Sequence edits in a minibinder against a Desulfurococcaceae DUF371 domain-containing protein

The surface covered by the binder was a stretch of β-strands on the target, a DUF371 domain-containing protein from Desulfurococcaceae. Aliphatic and aromatic side chains lined these strands, with charged and polar residues around them. The 69-residue binder laid two helices across this surface. All structures and binding outcomes described here were computed predictions, and none was measured experimentally.

Target sequence: MEGCEVYVDVVKFKGHENIKATHKTTLEITKEDYLTPRGDCIIGVSASKGLSDLRPEVKQALKSSKSRVFLLIVDAEGNYDVVSGVGDPRLELSDPTRIIVRKSNYISPNTLFINADKAAKDLNVNIIRNLRSGNQAIALIVVLTCKN

Starting binder sequence: DEEEKFKKMLKSALAKAIIEDREDLREEFDGDDDAERLLENVESNLELFSDLIVDYFEKQGKEEDEKKQ

Predicted starting complex, target first:
């Protein structure tokens, strides 16, 4: 824990009546304001940021396989969840619209971090219920870079 | 003592990010009560979030110790 630096960004988003959150390996937050039932990884719409909008220092910190990454989600009723994973130097972080977290190590321009411990299906059901009713939520992206 | 120092750093970084985001939003979403309530929900849980992050670090260290045995 000695020699750690912390980088944080904030993304606000809304729920949507079509949120299913049943995808087994990913979760997604998007700037788009629509969602069809086919989008089973999407947990939030109308996001304040896509990946390209993240702070430069957060994006730089994400580009290391030694970075530990946490997605903290809080809804309007105070329910929360935490998803943890790792960064990677191959992350492009260039998608202007979508933010995707993956349990796998697959990387595309929309990937925030990989090797995550939770996907959409694994999230706190109370959060998903509130998001399906259209309520808002906040995601905090926390990146820890520590010297070993 | 080192754990407490680390938690304090985490709480400070989280608080700073909330403050910076709140100022940006006030310029564009003045009067948005839902946005303010969401930010307050995060602020009221800073200790909890810091504890959760520390727990993830401790879990990683535990796995490394088990592999060395």
């Amino acid at each position: 824990m000695e020699g750690c630096e912390v980088y944080v960004d904030v993304v606000k988003f809304k729920g949507h009546e079509n949120i299913k959150a049943t995808h087994k390996t990913t979760l997604e937050i998007t700037k788009e304001d629509y969602l069809t039932p086919r989008g089973d990884c999407i947990i939030g719409v109308s996001a304040s940021k896509g990946l390209s909008d993240l702070r430069p220092e957060v994006k730089q910190a994400l580009k290391s396989s030694k970075s530990r990454v946490f997605l903290l989600i809080v809804d309007a009723e105070g329910n929360y969840d935490v998803v943890s994973g790792v960064g990677d130097p191959r992350l492009e972080l260039s998608d202007p619209t979508r933010i995707i977290v993956r349990k796998s190590n697959y990387i595309s321009p929309n990937t925030l971090f990989i090797n995550a411990d939770k996907a959409a299906k694994d999230l706190n059901v109370n959060i998903i219920r509130n998001l399906r009713s259209g309520n808002q939520a906040i995601a905090l992206i926390v990146v820890l870079t520590c010297k070993n | 003592d080192e754990e407490e120092k680390f938690k304090k750093m985490l709480k400070s970084a989280l608080a700073k990010a909330i403050i910076e985001d709140r100022e940006d939003l006030r310029e564009e979403f003045d009067g948005d009560d839902d946005a303010e309530r969401l930010l307050e929900n995060v602020e009221s849980n800073l200790e909890l979030f810091s504890d959760l992050i520390v727990d993830y670090f401790e879990k990683q260290g535990k796995e490394e110790d088990e592999k060395k045995q």

Each round applied edits to the best binder so far, termed the parent sequence.

Round 1 introduced p.Leu38Phe + p.Glu47Asp + p.Gln60Arg in the second helix. Binder Leu38 lay against target Asp75, Ala76 and residues 136–138, Glu47 had no stable partner, and Gln60 hydrogen-bonded to target Arg68. The combination was a predicted loss for binding. Phe38 kept most of the leucine's contacts and Asp47 stayed free. Arg60 bonded to the target Asn115 backbone but sat near target Arg68, a placement that may have caused repulsion.

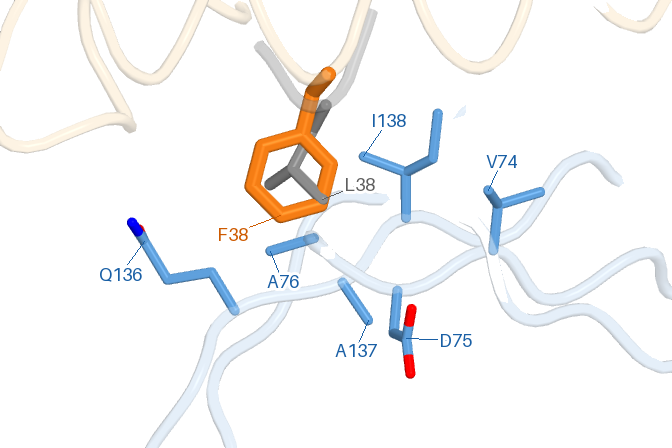
Binder p.Leu38Phe beside target Ala76 and Gln136, with the old side chain gray, the new one orange and target residues blue. Here and below, any dashes link polar atoms that lie close in one sampled model; the text goes by what most predictions agree on, which may be fewer bonds.

Round 2 tested p.Asp34Met + p.Leu39Phe + p.Tyr56Val in the same helix. Asp34 grazed target Gln136, Leu39 touched target Ile138, and Tyr56 covered target Phe70, Val82 and Ser84. Carrying these edits, the binder formed a stronger predicted interaction and became the parent sequence. Met34 lay against target Ala76, Asn135 and Gln136, Phe39 added target Lys12, and Val56 retained only Phe70. The added packing may have outweighed that lost with the tyrosine, although no edit was isolated.

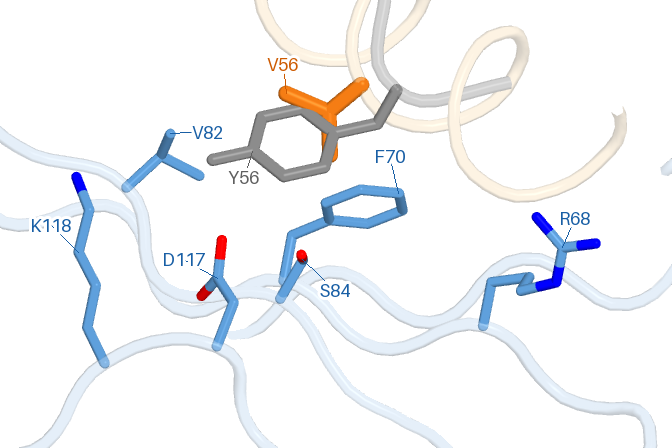
Binder p.Tyr56Val with target Phe70, Val82 and Ser84.

Round 3 paired p.Leu38Phe + p.Phe49Met. Leu38 sat by target Ala76 and Gln136, and Phe49 rested on target Leu72, Val74 and Tyr80. The variant was predicted to be a far worse binder than the parent sequence. Phe38 added target Ile138, whereas Met49 lost Tyr80, suggesting that a flexible chain replaced the broad aromatic face poorly.

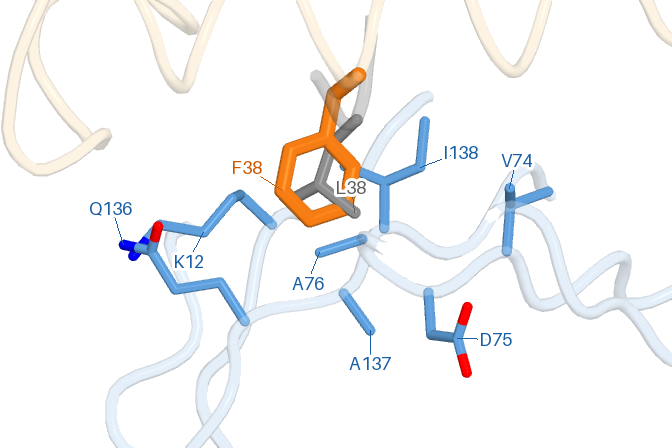
Binder p.Leu38Phe with target Ala76, Gln136 and Ile138.

Round 4 edited both helices with p.Leu14Tyr + p.Ile53Met. Leu14 touched target Val8, and Ile53 touched target Phe70 and Val142. The modelled complex was likely looser than with the parent sequence. Tyr14 shifted to target Leu140, Met53 added target Leu72, and several first-helix contacts were rearranged. The longer side chains may have disturbed how the helices sat on the strands.

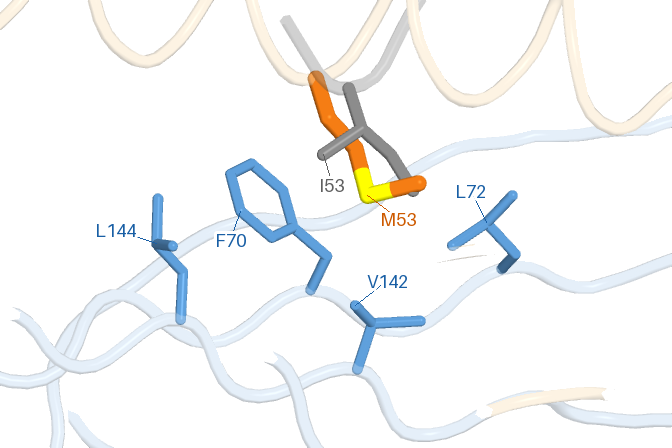
Binder p.Ile53Met with target Phe70, Leu72 and Val142.

Round 5 made p.Leu10Tyr + p.Glu20Ala + p.Glu64Asn. Leu10 contacted target Val6, while Glu20 and Glu64 formed salt bridges with target Arg55 and Arg68, respectively. Under these edits, predicted affinity moved sharply downward. The binder could not be placed reliably, leaving its new contacts unknown. Crowding by the tyrosine and removal of the acidic partners were both plausible causes.

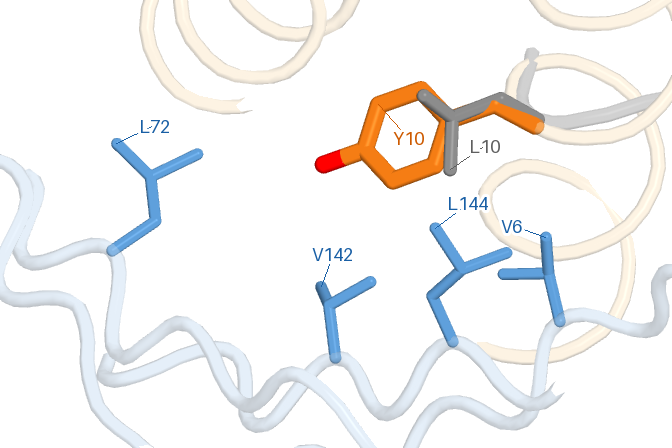
Binder p.Leu10Tyr with target Val6, Val142 and Leu144.

Round 6 combined p.Arg37Ile + p.Leu38Phe + p.Phe57Ser. Arg37 paired with target Glu77, Leu38 adjoined target Ala76 and Gln136, and Phe57 lay among target Met1, Arg68, Phe70 and Leu144. This set amounted to a large predicted loss for binding. Ile37 touched Ala76 without the salt bridge, and Phe38 added target Ile138. Ser57 hydrogen-bonded to Arg68 but left Met1 and Leu144. Lost charge pairing and lost hydrophobic coverage could each have contributed.

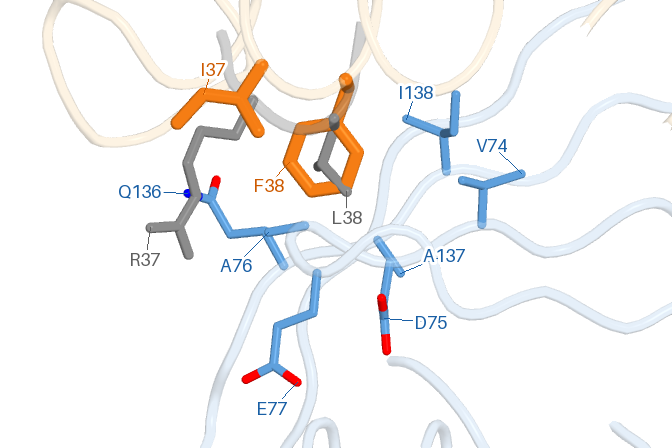
Binder p.Arg37Ile + p.Leu38Phe with target Ala76, Glu77 and Gln136.

Round 7 introduced p.Ala13Ile + p.Ile18Val + p.Glu64Arg. Ala13 faced target Val6, Ile18 touched target Val10 and Leu140, and Glu64 paired with target Arg68. With these edits, the computed interaction was weaker than that of the parent sequence. Ile13 kept Val6 while binder Met9 lost it, Val18 scarcely reached its partners, and Arg64 put positive charge near Arg68. Poorer packing and repulsion were both possible explanations.

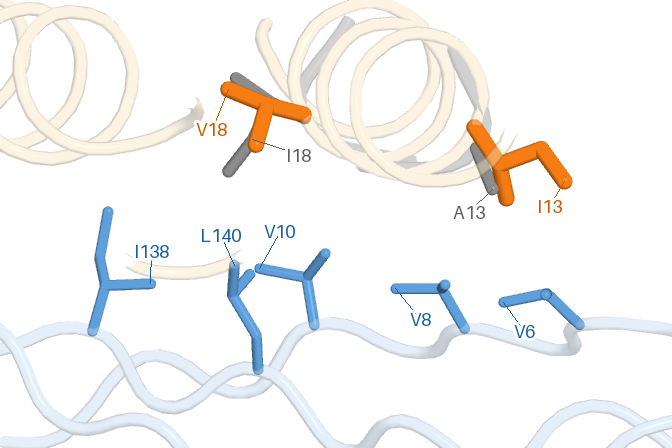
Binder p.Ala13Ile + p.Ile18Val with target Val6, Val10 and Leu140.

Round 8 tested p.Ala17Phe + p.Glu28Arg + p.Leu38Asp. Ala17 sat on target Val8, Glu28 had no lasting contact, and Leu38 lay against target Asp75, Ala76, Gln136 and Ala137. The variant was modelled as a much poorer binder than the parent sequence. No dependable binding arrangement emerged. The ring at position 17 may have lacked room, and Asp38 would have brought negative charge toward target Asp75.

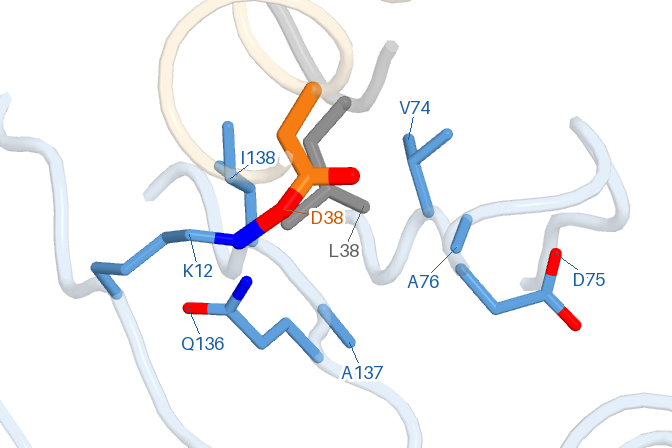
Binder p.Leu38Asp with target Asp75, Ala76 and Ile138.

Round 9 applied p.Arg37His + p.Leu52Phe + p.Glu58Asp along the second helix. Arg37 paired with target Glu77, Leu52 rested on target Tyr80 and Val82, and Glu58 touched target Met1. The complex was expected to be far looser than with the parent sequence. His37 exchanged the salt bridge for a bond to the target Ala76 backbone, Phe52 kept the same partners, and Asp58 only brushed Met1. These modest changes did not clearly explain so large a decline.

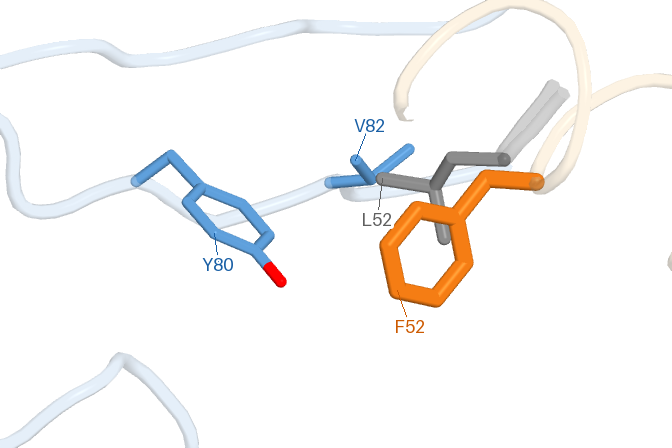
Binder p.Leu52Phe with target Tyr80 and Val82.

Round 10 placed p.Gln60Arg + p.Gly61Trp late in the second helix. Gln60 hydrogen-bonded to target Ser84, and Gly61 hardly met target Arg68. Predicted affinity moved upward, and both edits were carried forward. Arg60 bonded to the Ser84 side chain and the backbones of target Ser84 and Asn115. Trp61 spread over target Arg68, Phe70 and residues 84–86. Together they probably anchored this end of the helix, the indole covering surface that glycine could not.

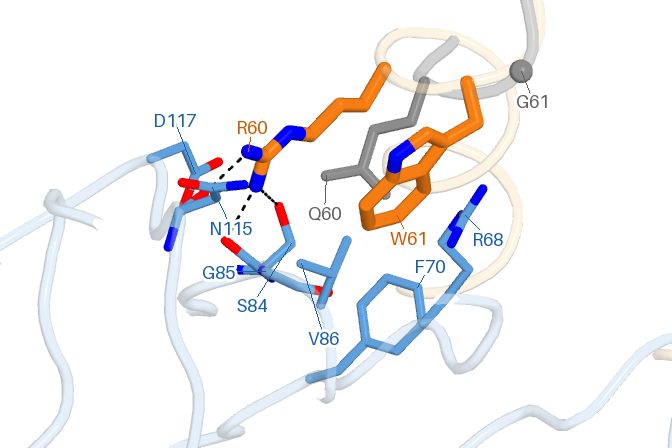
Binder p.Gln60Arg + p.Gly61Trp with target Arg68, Phe70, Ser84 and Asn115.

Round 11 made p.Leu38Ile + p.Val56Ala + p.Arg60Ser. Leu38 occupied the patch around target Ala76, Val56 touched target Phe70, and Arg60 bonded to target Ser84 and Asn115. The result was a computed loss for binding. Ile38 added target Val74 and Ala56 kept Phe70, but Ser60 lacked the hydrogen bonds and binder Trp61 lost much of its packing. Arg60 may therefore have helped to seat its neighbor.

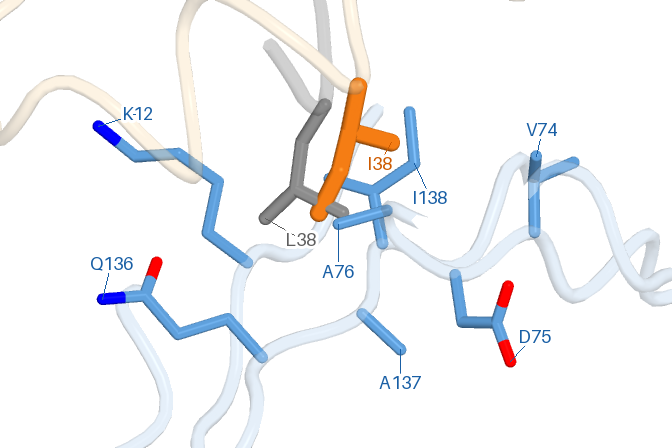
Binder p.Leu38Ile with target Val74, Ala76 and Ile138.

Round 12 combined p.Ala13Gly + p.Leu38Ile + p.Leu52Pro. Ala13 met target Val6, Leu38 lay by target Ala76 and Ile138, and Leu52 contacted target Tyr80 and Val82. So edited, the binder formed a far weaker predicted interaction than the parent sequence. It docked differently, with Gly13 grazing Tyr80, Ile38 on target Val6 and Val142, and Pro52 disengaged. Glycine and proline both tend to destabilize helices, which may have undermined the original fit.

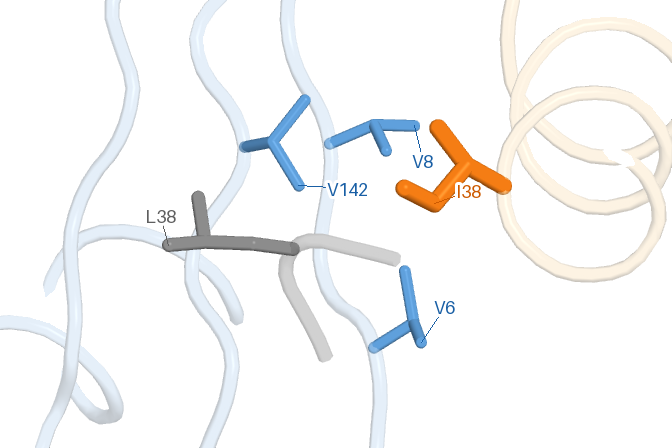
Binder p.Leu38Ile with target Val6, Val8 and Val142, the old binder overlaid on the new pose.

Round 13 introduced p.Lys5Arg + p.Asp32Asn + p.Leu38Phe. Lys5 had no regular partner, Asp32 hydrogen-bonded to target Gln136, and Leu38 touched target Asp75, Ala76 and residues 136–138. The variant was predicted to be a better binder and became the parent sequence. Neither Arg5 nor Asn32 held a contact, and Phe38 kept the leucine's partners. Binder Glu28 engaged target Lys12, and binder Leu25 met target Val10. Those shifts had also accompanied Phe38 in rounds 3 and 6, so the outcome apparently depended on the companion edits.

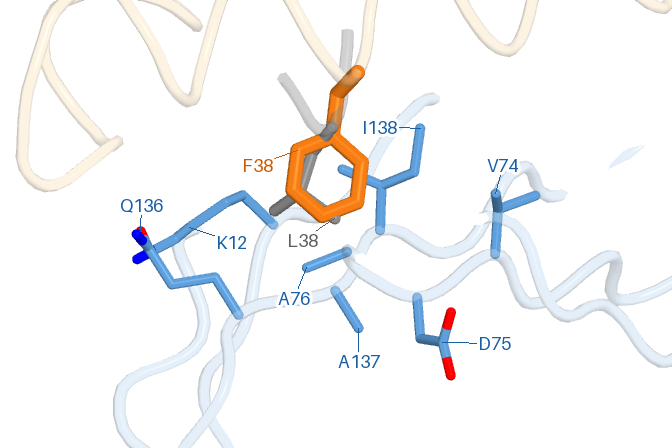
Binder p.Leu38Phe with target Lys12, Ala76 and Ile138.

Round 14 paired p.Phe38Tyr + p.Arg60Ser. Phe38 covered the patch around target Ala76 and Gln136, while Arg60 engaged target Ser84, Asn115 and Asp117. The modelled complex was likely much looser than with the parent sequence. Tyr38 added a bond to the Gln136 backbone, but Ser60 merely skimmed target Arg68, and binder residues 28–30 lost contacts. As in round 11, removing the arginine's hydrogen bonds plausibly contributed.

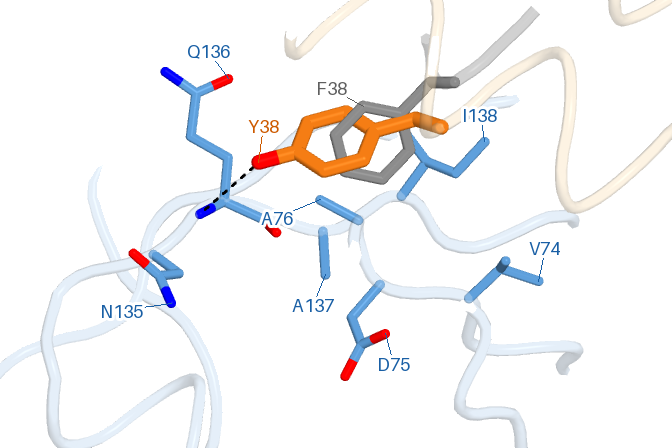
Binder p.Phe38Tyr with target Ala76, Gln136 and Ile138.

Round 15 tested p.Ala13Leu + p.Asp24Val + p.Leu52Ala. Ala13 touched target Val6, Asp24 had no persistent contact, and Leu52 spanned target Tyr80 and Val82. Under these edits, computed affinity fell steeply. Leu13 reached target Cys4 and Val6, but binder Met9 and Leu10 lost Val6. Val24 grazed target Arg55, and Ala52 lost Val82. Too much bulk at position 13 and too little at 52 may have acted together.

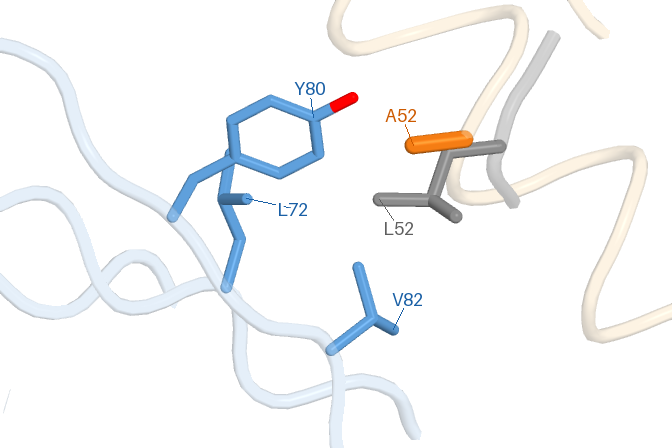
Binder p.Leu52Ala with target Leu72, Tyr80 and Val82.

Round 16 applied p.Ala13Leu + p.Leu25Phe in the first helix, where Ala13 faced target Val6 and Leu25 touched target Val10. The pair was a predicted loss for binding. Phe25 moved to target Lys12, and Leu13 held Val6 while binder Met9 and Leu10 again lost it. This suggested that a larger residue at position 13 displaced its neighbors from the strand.

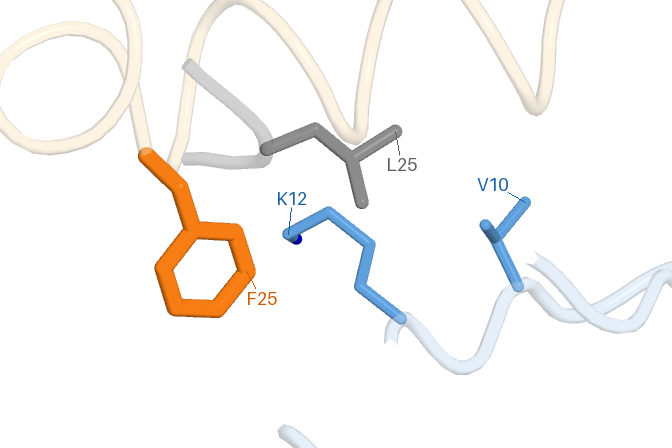
Binder p.Leu25Phe with target Val10 and Lys12.

Round 17 made p.Lys16Glu + p.Leu48Phe + p.Phe57Leu. Lys16 lacked a stable partner, Leu48 touched target Tyr80, and Phe57 contacted target Met1, Arg68, Phe70 and Leu144. Carrying these edits, the binder had a weaker predicted interaction than the parent sequence. Glu16 stayed free and Phe48 kept Tyr80, but Leu57 lost Met1 and Leu144. Binder Trp61 also lost packing and binder Arg60 approached Arg68, so the ring at 57 may have supported this whole region.

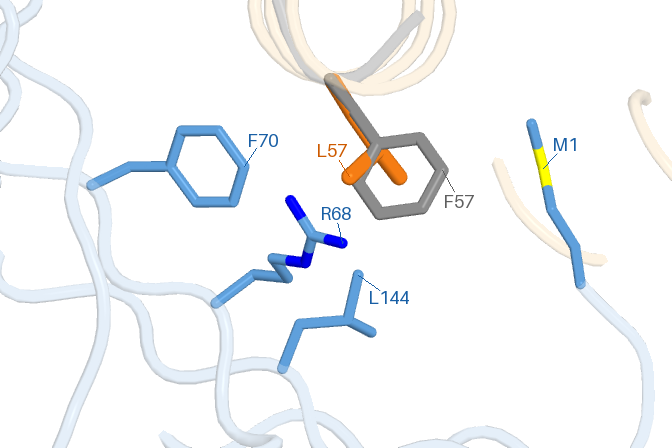
Binder p.Phe57Leu with target Met1, Arg68, Phe70 and Leu144.

The best design came from round 13 and was predicted to bind far better than the starting binder. It carried p.Lys5Arg + p.Asp32Asn + p.Asp34Met + p.Leu38Phe + p.Leu39Phe + p.Tyr56Val + p.Gln60Arg + p.Gly61Trp.

Final binder sequence: DEEERFKKMLKSALAKAIIEDREDLREEFDGNDMAERFFENVESNLELFSDLIVDVFEKRWKEEDEKKQ

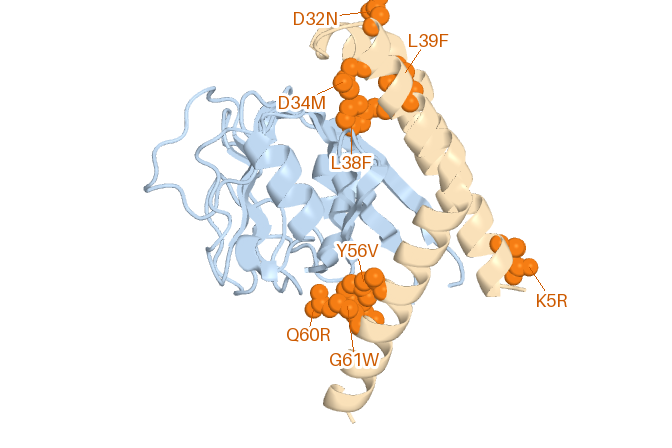
The final complex, with the target pale blue, the binder pale orange and side chains differing from the start as orange spheres.

Because edits came in groups, preferences at single positions remained inferences. In the first helix, the predictions favored small Ala13 and Ala17 over target Val6 and Val8, beside hydrophobic Phe6, Met9 and Leu10. In the second, they favored Phe38 between target Ala76 and Ile138, Phe49 and Leu52 around target Tyr80, and Ile53 and Phe57 around target Phe70. At that helix's far end, they favored Arg60 hydrogen-bonding to target Ser84 and Asn115, together with Trp61 covering the adjacent surface. Binder Glu20, Asp30 and Arg37 supplied complementary charges for target Arg55, Lys14 and Glu77, respectively. The predictions disfavored designs with added bulk at binder positions 10, 13, 14 or 17, loss of the rings at 49 or 57, aspartate at 38, serine at 60, positive charge close to target Arg68, or helix-breaking residues within the interface.